Scientist: The target is a bacterial DUF1844 domain-containing protein, or possibly one domain of it: MSDKTDPAMLPEVTFSTFVLSLASSALVHLGEVPNPETGSVACNEVLARNAIDVLTMLDDKTRNGLTPEESKLIRDVLYELRMKFVARS

The starting minibinder is: SIIKLLTKLLKALNNLAPPEEIKKAYKKLMIKAKGSEEIGEKIADKYFKKVMEEAKKKGKSEKEIQKLLKRNLGETFFGPEAFQNQ

The predicted pose of the binder on its target:
């Protein structure tokens, strides 16, 4: 019996869920959320910075292609993550 | 804030919270992410309806549903590599 992910049980993939997944990676590496595999809380500044840089690149590449709600989401996410990064550095 | 709502969902998944608690956290997150109570509620309700119907067909317990939610929402929000790590 396999514990593999069932594709029929995944939520719909959208720009918003992708942004939130990248934000989650940053939160794990900022030590704000435990790593789901290990259950451990750890800060890794290099990987936190990398996750924020990925979001920054995504924001730059999509600047004129987003709905107002999508644009607000990625900008709000970036603002909060950058503040948390600075507070921990 | 969007980050506080996301954090609540992620922690609920990690802690295997009751399905209703996970649903509430997911709903609040989607409402905030979409800027619309109507759209966010529709997304969350549609997803949980699908999950609960499939779980009922397969006879899954609440504990099995909690693990399924952690795995499937975790794949989406923690990223696909969270289950292949190490």
């Amino acid at each position: 019996m396999s514990d593999k992910t069932d594709p029929a049980m995944l939520p719909e993939v959208t720009f918003s869920t992708f942004v939130l997944s990248l934000a989650s990676s940053a939160l794990v590496h900022l030590g704000e959320v435990p790593n789901p595999e290990t259950g451990s809380v750890a800060c890794n500044e290099v990987l936190a910075r990398n996750a924020i840089d990925v979001l920054t690149m995504l924001d730059d590449k999509t600047r004129n292609g987003l709905t107002p709600e999508e644009s607000k989401l990625i900008r709000d996410v970036l603002y909060e993550l950058r503040m948390k990064f600075v507070a921990r550095s | 804030s969007i980050i506080k709502l996301l954090t609540k969902l992620l922690k609920a998944l990690n802690n295997l919270a009751p399905p209703e608690e996970i649903k509430k956290a997911y709903k609040k997150l989607m409402i905030k992410a979409k800027g619309s109570e109507e759209i966010g509620e529709k997304i969350a309700d549609k997803y949980f309806k699908k999950v609960m119907e499939e779980a009922k067909k397969k006879g899954k317990s609440e504990k099995e549903i909690q693990k399924l939610l952690k795995r499937n929402l975790g794949e989406t929000f923690f990223g696909p590599e969270a289950f292949q790590n190490q």

Colleague: Nothing here comes from an assay; the structures and all effects on binding are a model's predictions.

Scientist: What happens with Lys34Arg and Phe83Tyr in the binder?

Colleague: Predicted affinity is about the same, so the starting design stays. In helix 2, arginine only grazes target Ser16 and Glu69, as lysine did. The loop tyrosine rests on target Pro36 and Glu37, more contact than phenylalanine made, without evident benefit.

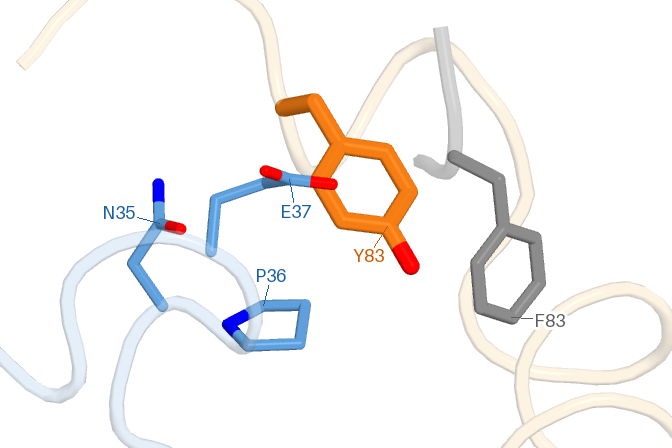
Phe83Tyr near target Asn35, Pro36 and Glu37, with the old binder overlaid on the new pose (old side chain gray, new orange, target residues blue). In every panel, a dashed line is a polar contact in that particular model; some don't hold up in repeat predictions, and the text doesn't count them.

Scientist: And Leu29Ser with Phe77Met?

Colleague: That design is a poorer predicted binder. Leu29 in helix 2 and Phe77 in helix 4 both lay against target Leu20. Serine loses that contact, while methionine keeps it but lets go of target Thr17. Thinner hydrophobic cover here may be the cost.

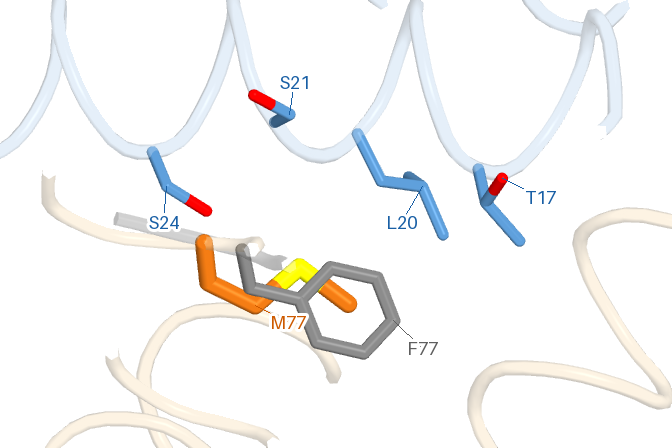
Phe77Met with target Thr17, Leu20, Ser21 and Ser24.

Scientist: What about Ser1Met, Asn14Val, Phe77Thr and Asn85Tyr together?

Colleague: They are predicted to destabilize the complex greatly. The pose shifts, and the small threonine holds none of Phe77's contacts, a plausible cause. Met1 still hydrogen-bonds to target Glu80, through its backbone. Val14 in helix 1 trades a hydrogen bond to target Pro34 for packing, and position 85 stays off the interface.

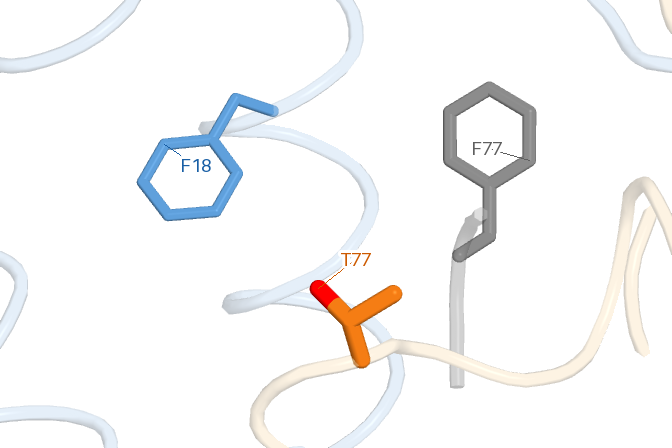
Phe77Thr near target Phe18, with the old binder overlaid on the new pose.

Scientist: How do Ile2Val and Thr76Leu fare?

Colleague: Predicted affinity is essentially unchanged, and neither is kept. In helix 1, the shorter valine retains target Leu73 but loses Leu20 and Val77. In helix 4, leucine adds target Thr17 to the existing Pro11 contact. Loss and gain may cancel.

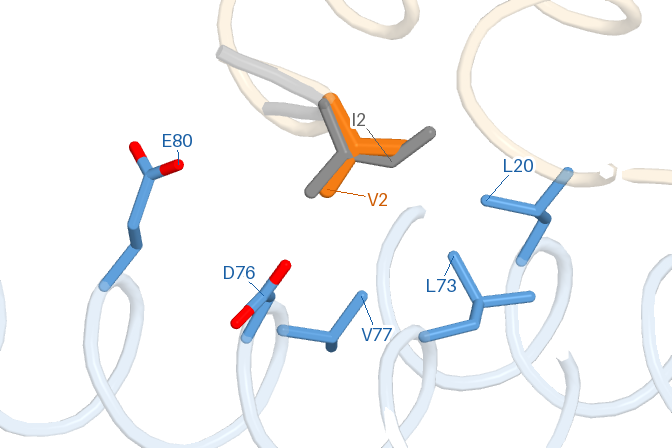
Ile2Val with target Leu20, Leu73, Asp76, Val77 and Glu80.

Scientist: Next, Asn14Ile and Lys27Glu?

Colleague: The design is far less likely to bind, by the model, which cannot place it reliably. Asn14 hydrogen-bonded to the backbone of target Pro34 and touched Pro36, while Lys27 in helix 2 had no lasting contact. Without a dependable pose, the cause is unclear.

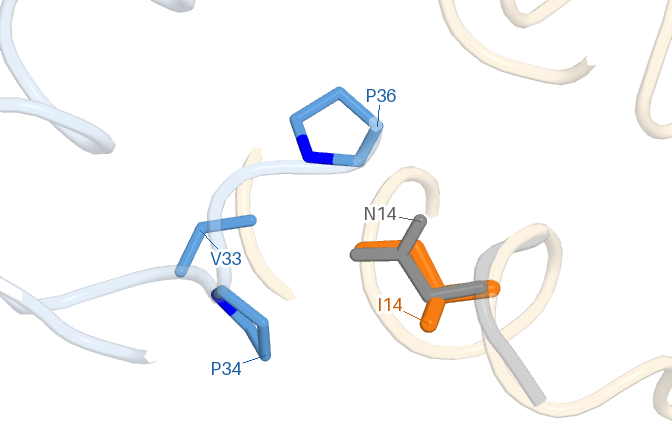
Asn14Ile with target Val33, Pro34 and Pro36.

Scientist: What do Lys23Tyr and Asn72Phe do?

Colleague: They are predicted to stabilize the complex, making this the best design so far. Phe72 in helix 4 gives up asparagine's hydrogen bond to the backbone of target Met9 but still packs against Met9 and Leu10. An aromatic ring may suit those greasy side chains better. Position 23 in helix 2 stays off the target, though an indirect effect is possible.

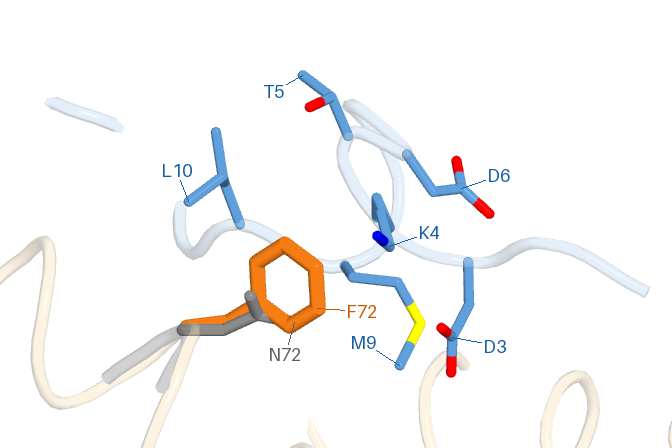
Asn72Phe with target Asp3, Lys4, Thr5, Asp6, Met9 and Leu10.

Scientist: Building on that, Phe78Asp and Gln86Tyr?

Colleague: Predicted affinity is lower. Phe78 in helix 4 covered target Val28, Val33 and Pro36, whereas aspartate only brushes Pro36 and nearby serines. A small charged group is probably a poor match for that nonpolar patch. The terminal Tyr86 makes no stable contact.

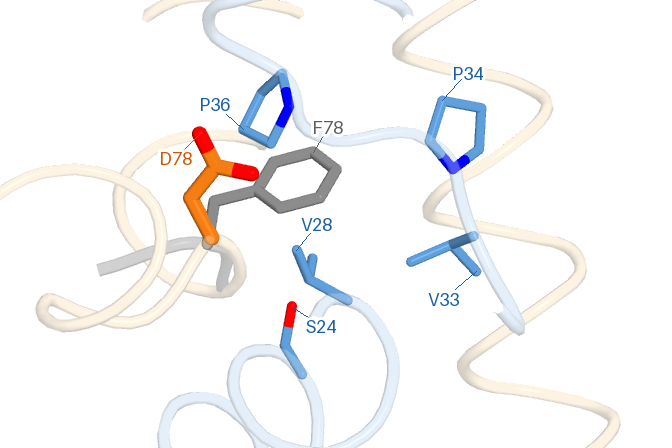
Phe78Asp with target Ser24, Val28, Val33, Pro34 and Pro36.

Scientist: How about Asn14Leu with Leu68Glu?

Colleague: This is a better predicted binder and becomes the best design so far. Leu14 exchanges the hydrogen bond to target Pro34 for packing on Pro34 and Pro36, while Glu68 in helix 4 touches target Met9 as leucine did. Proline rings offer nonpolar surface, but hydrophobicity alone is no guarantee, given the valine and isoleucine designs. Their branching near the backbone suits helices less well, although both came with other substitutions.

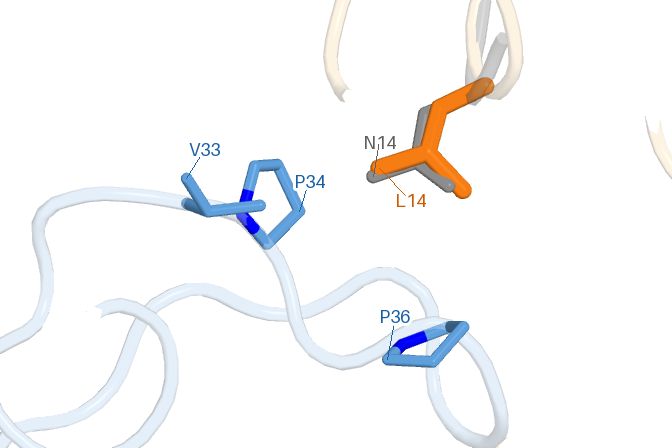
Asn14Leu with target Val33, Pro34 and Pro36.

Scientist: Then Leu6Ile and Phe78Leu?

Colleague: Predicted affinity is much lower. In helix 1, Ile6 keeps target Leu20 and Leu27 but swaps Ala23 for Ser24. Leu78 loses the ring's hold on target Val33 and Pro36, suggesting that size matters there as well as greasiness. Either substitution could be responsible.

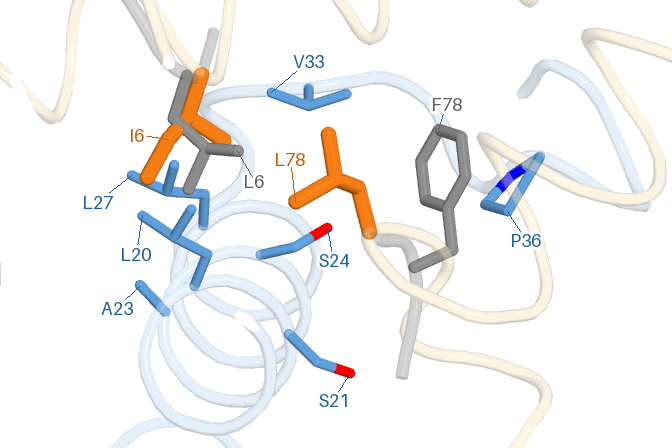
Leu6Ile and Phe78Leu with target Leu20, Ser21, Ala23, Ser24, Leu27, Val33 and Pro36.

Scientist: What comes of Ile2Arg and Arg71Tyr?

Colleague: The pair is predicted to destabilize the complex. Arg2 forms a salt bridge with target Asp76, but it sits near the like charge of target Lys72 and loses Leu20 and Val77. The bridge may not repay that. Tyr71 in helix 4 leans on target Lys4, which arginine only skimmed.

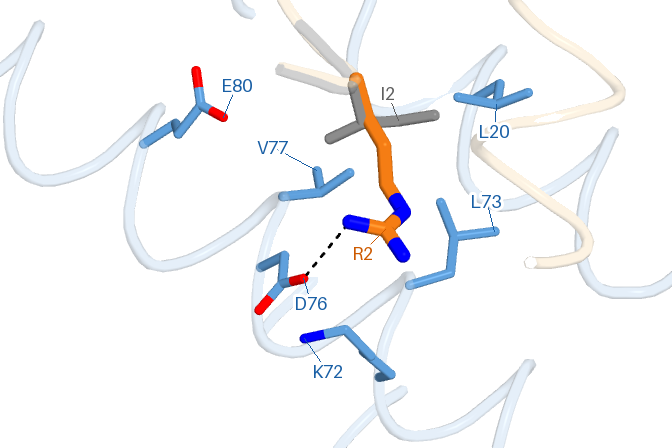
Ile2Arg with target Leu20, Lys72, Leu73, Asp76, Val77 and Glu80.

Scientist: And Leu6Ile paired with Gly79Ser?

Colleague: By the model, it is much less likely to bind. Ile6 again trades target Ala23 for Ser24, and the pose moves, separating binder Ile3 from target Val77. Loop position 79 has only glancing contact either way. The repeat points toward leucine's shape mattering, without isolating it.

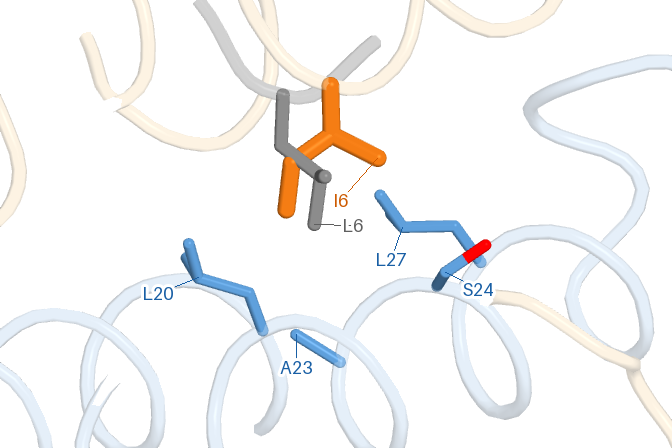
Leu6Ile with target Leu20, Ala23, Ser24 and Leu27.

Scientist: What about Lys34Leu and Phe77Leu?

Colleague: That gives a far poorer predicted binder. Position 34 stays marginal. Leu77 keeps the backbone hydrogen bond to target Ser24 but loses the packing on Thr17 and Leu20, so the phenylalanine ring seems to supply something leucine cannot.

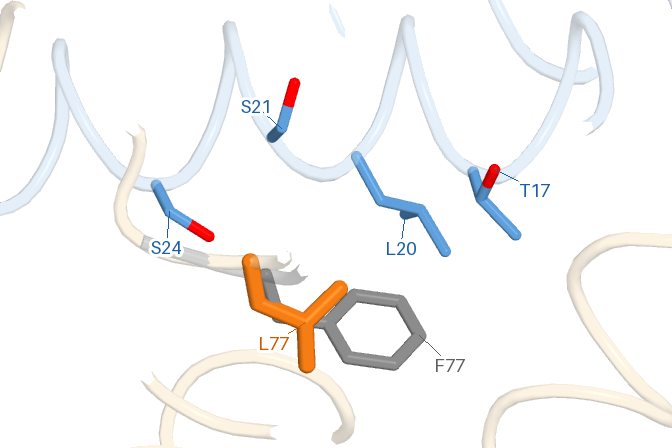
Phe77Leu with target Thr17, Leu20, Ser21 and Ser24.

Scientist: How does Leu6Trp do alongside Gly35Asn?

Colleague: Predicted affinity is sharply lower. Tryptophan reaches target Ser24 and Val33 but leaves Ala23, and binder Ile2, Leu10 and Leu14 each lose a contact. Its bulk may disturb how helix 1 sits. The loop asparagine newly touches target Lys72, but replacing a flexible glycine could also strain the binder.

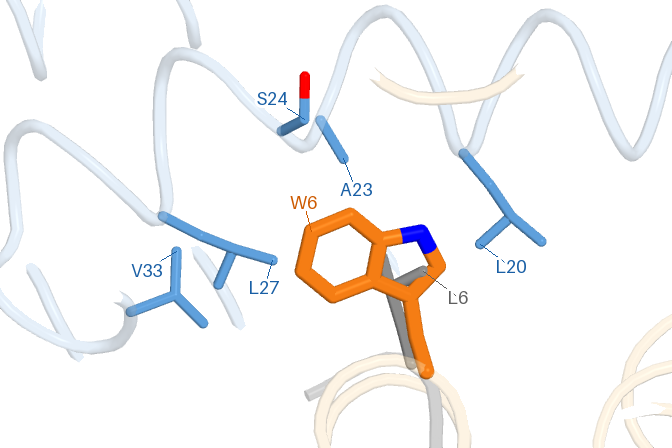
Leu6Trp with target Leu20, Ala23, Ser24, Leu27 and Val33.

Scientist: And Met30Asn with Ala33Phe?

Colleague: These helix 2 substitutions are predicted to destabilize the complex severely. Asn30 loses a faint contact with target Leu20. Alanine touched only target Leu73, and phenylalanine adds Ser16 and Leu20. Meanwhile binder Leu6 loses Leu20, and Ile2 loses target Asp76 and Val77, so the ring may crowd out its neighbors.

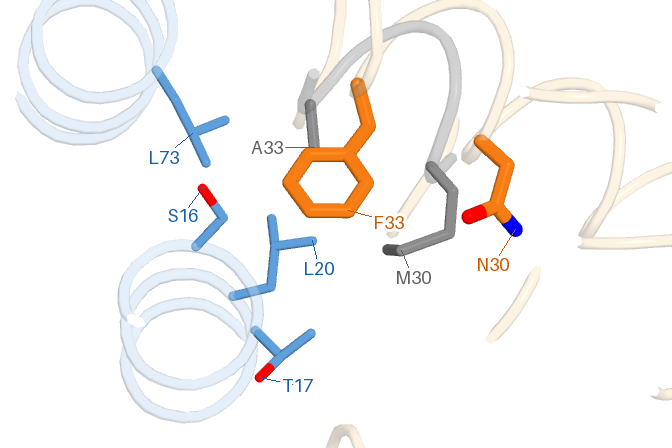
Ala33Phe and Met30Asn with target Ser16, Thr17, Leu20 and Leu73.

Scientist: What happens with Glu68Lys and Leu73Asp?

Colleague: The model finds binding far less likely and gives no trustworthy pose. These helix 4 positions had rested on target Met9 and Pro11, respectively. Putting a charge against the proline may be costly, though the charge reversal at 68 could contribute.

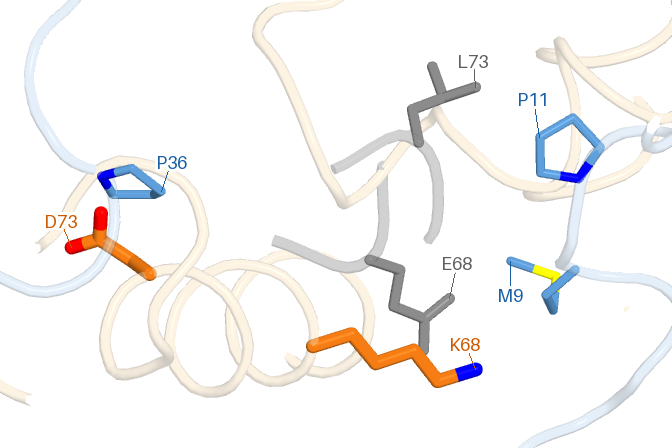
Glu68Lys and Leu73Asp with target Met9, Pro11 and Pro36, the variant overlaid on the earlier design's pose.

Scientist: What of Thr7Ile, Leu13Ile, Glu41Lys and Glu75Ile?

Colleague: Predicted affinity is higher, and this is now the best design so far. Ile7 in helix 1 packs against target Leu27 and Val33, and Ile75 in helix 4 against target Leu10, where the polar originals made only light contact. Positions 13 and 41 stay off the target. Wider hydrophobic contact is a likely explanation, even though binder Phe77 loses target Thr17, but no single substitution can take the credit.

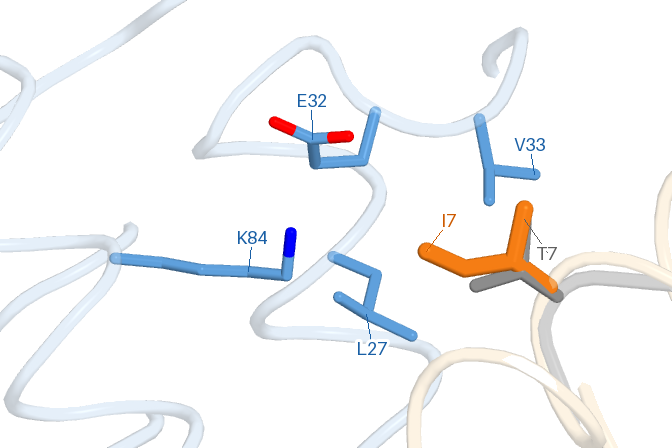
Thr7Ile with target Leu27, Glu32, Val33 and Lys84.

Scientist: From there, Arg71Lys and Phe77Gln?

Colleague: The result is a much poorer predicted binder. Lysine drops the hydrogen bond that Arg71 now makes to target Thr5. Polar Gln77 only skims target Leu20 and loses the backbone bond to Ser24. Every design replacing Phe77 has fared worse, which suggests the ring matters, though it never changed alone.

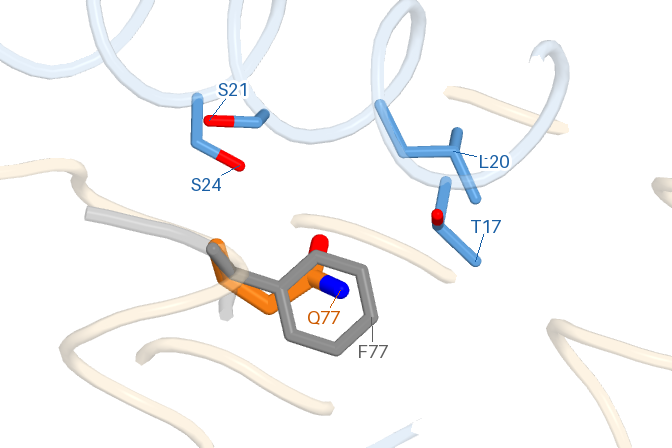
Phe77Gln with target Thr17, Leu20, Ser21 and Ser24.

Scientist: How about Leu6Met and Lys50Ile?

Colleague: It is less likely to bind, by the model. Methionine keeps leucine's contacts and adds target Ser24, yet binder Ile2 and Leu29 lose target Leu20. In helix 3, Ile50 touches target Met9 but gives up lysine's hydrogen bond to the Ala8 backbone. Either loss could matter.

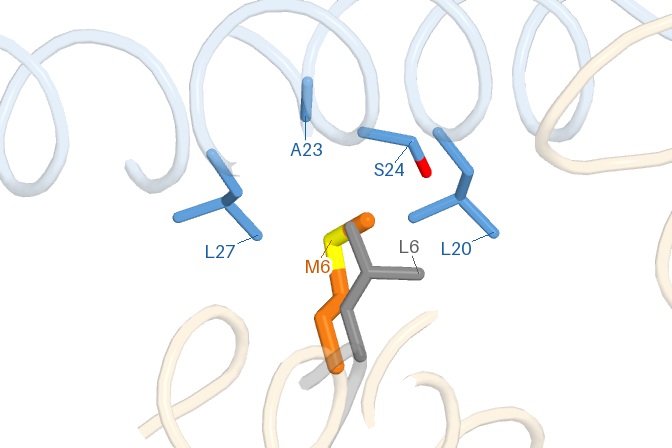
Leu6Met with target Leu20, Ala23, Ser24 and Leu27.

Scientist: And Ile3Gln with Lys34Gln?

Colleague: They are predicted to destabilize the complex greatly. Ile3 in helix 1 nestled among target Leu27, Val77, Glu80, Leu81 and Lys84, while glutamine keeps only Glu80, and binder Ile2 loses contacts too. Position 34 stays peripheral, so a polar group in that mostly hydrophobic site is the likelier cause.

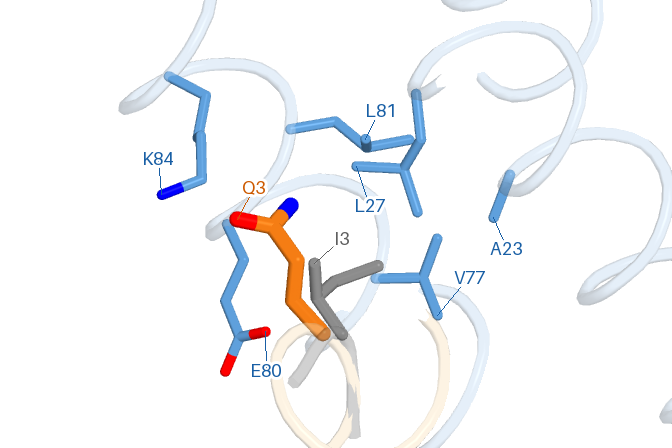
Ile3Gln with target Ala23, Leu27, Val77, Glu80, Leu81 and Lys84.

Scientist: Which design is best overall?

Colleague: The one carrying Thr7Ile, Leu13Ile, Asn14Leu, Lys23Tyr, Glu41Lys, Leu68Glu, Asn72Phe and Glu75Ile. It is a far better predicted binder than the start, with a confidently modelled interface: SIIKLLIKLLKAILNLAPPEEIYKAYKKLMIKAKGSEEIGKKIADKYFKKVMEEAKKKGKSEKEIQKELKRFLGITFFGPEAFQNQ

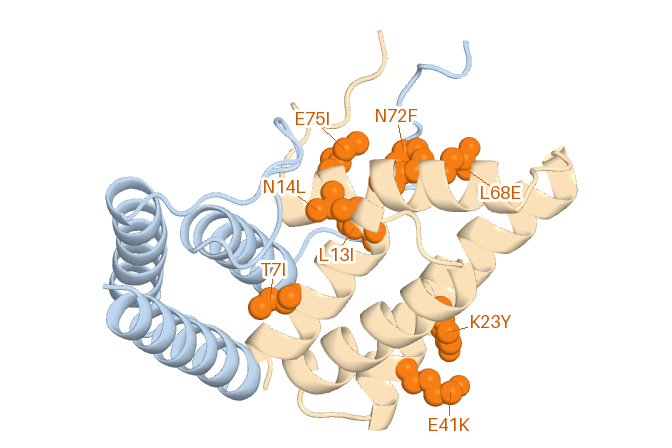
The final complex, with the target pale blue, the binder pale orange and side chains that differ from the start as orange spheres.

Scientist: So what does this target want from a binder?

Colleague: The predictions favor closely fitted hydrophobic side chains over three areas. On the target's helices, around Leu20, Leu27, Leu73 and Val77, they favor the binder's Ile2, Ile3, Leu6, Leu29 and Phe77, with a small Ala33. Around target Val33, Pro34 and Pro36, they favor Ile7, Leu14 and the aromatic Phe78. Along target Met9, Leu10 and Pro11, they favor Phe72, Leu73 and Ile75, with Tyr47, Lys50 and Arg71 supplying hydrogen bonds to that end of the target.

They disfavor polar or charged replacements at binder positions 2, 3, 73, 77 and 78, losing either ring at 77 or 78, reshaping Leu6 and enlarging Ala33. Extra contacts appear to be worth little when they displace existing packing. Since the substitutions came in groups, each positional preference remains an inference.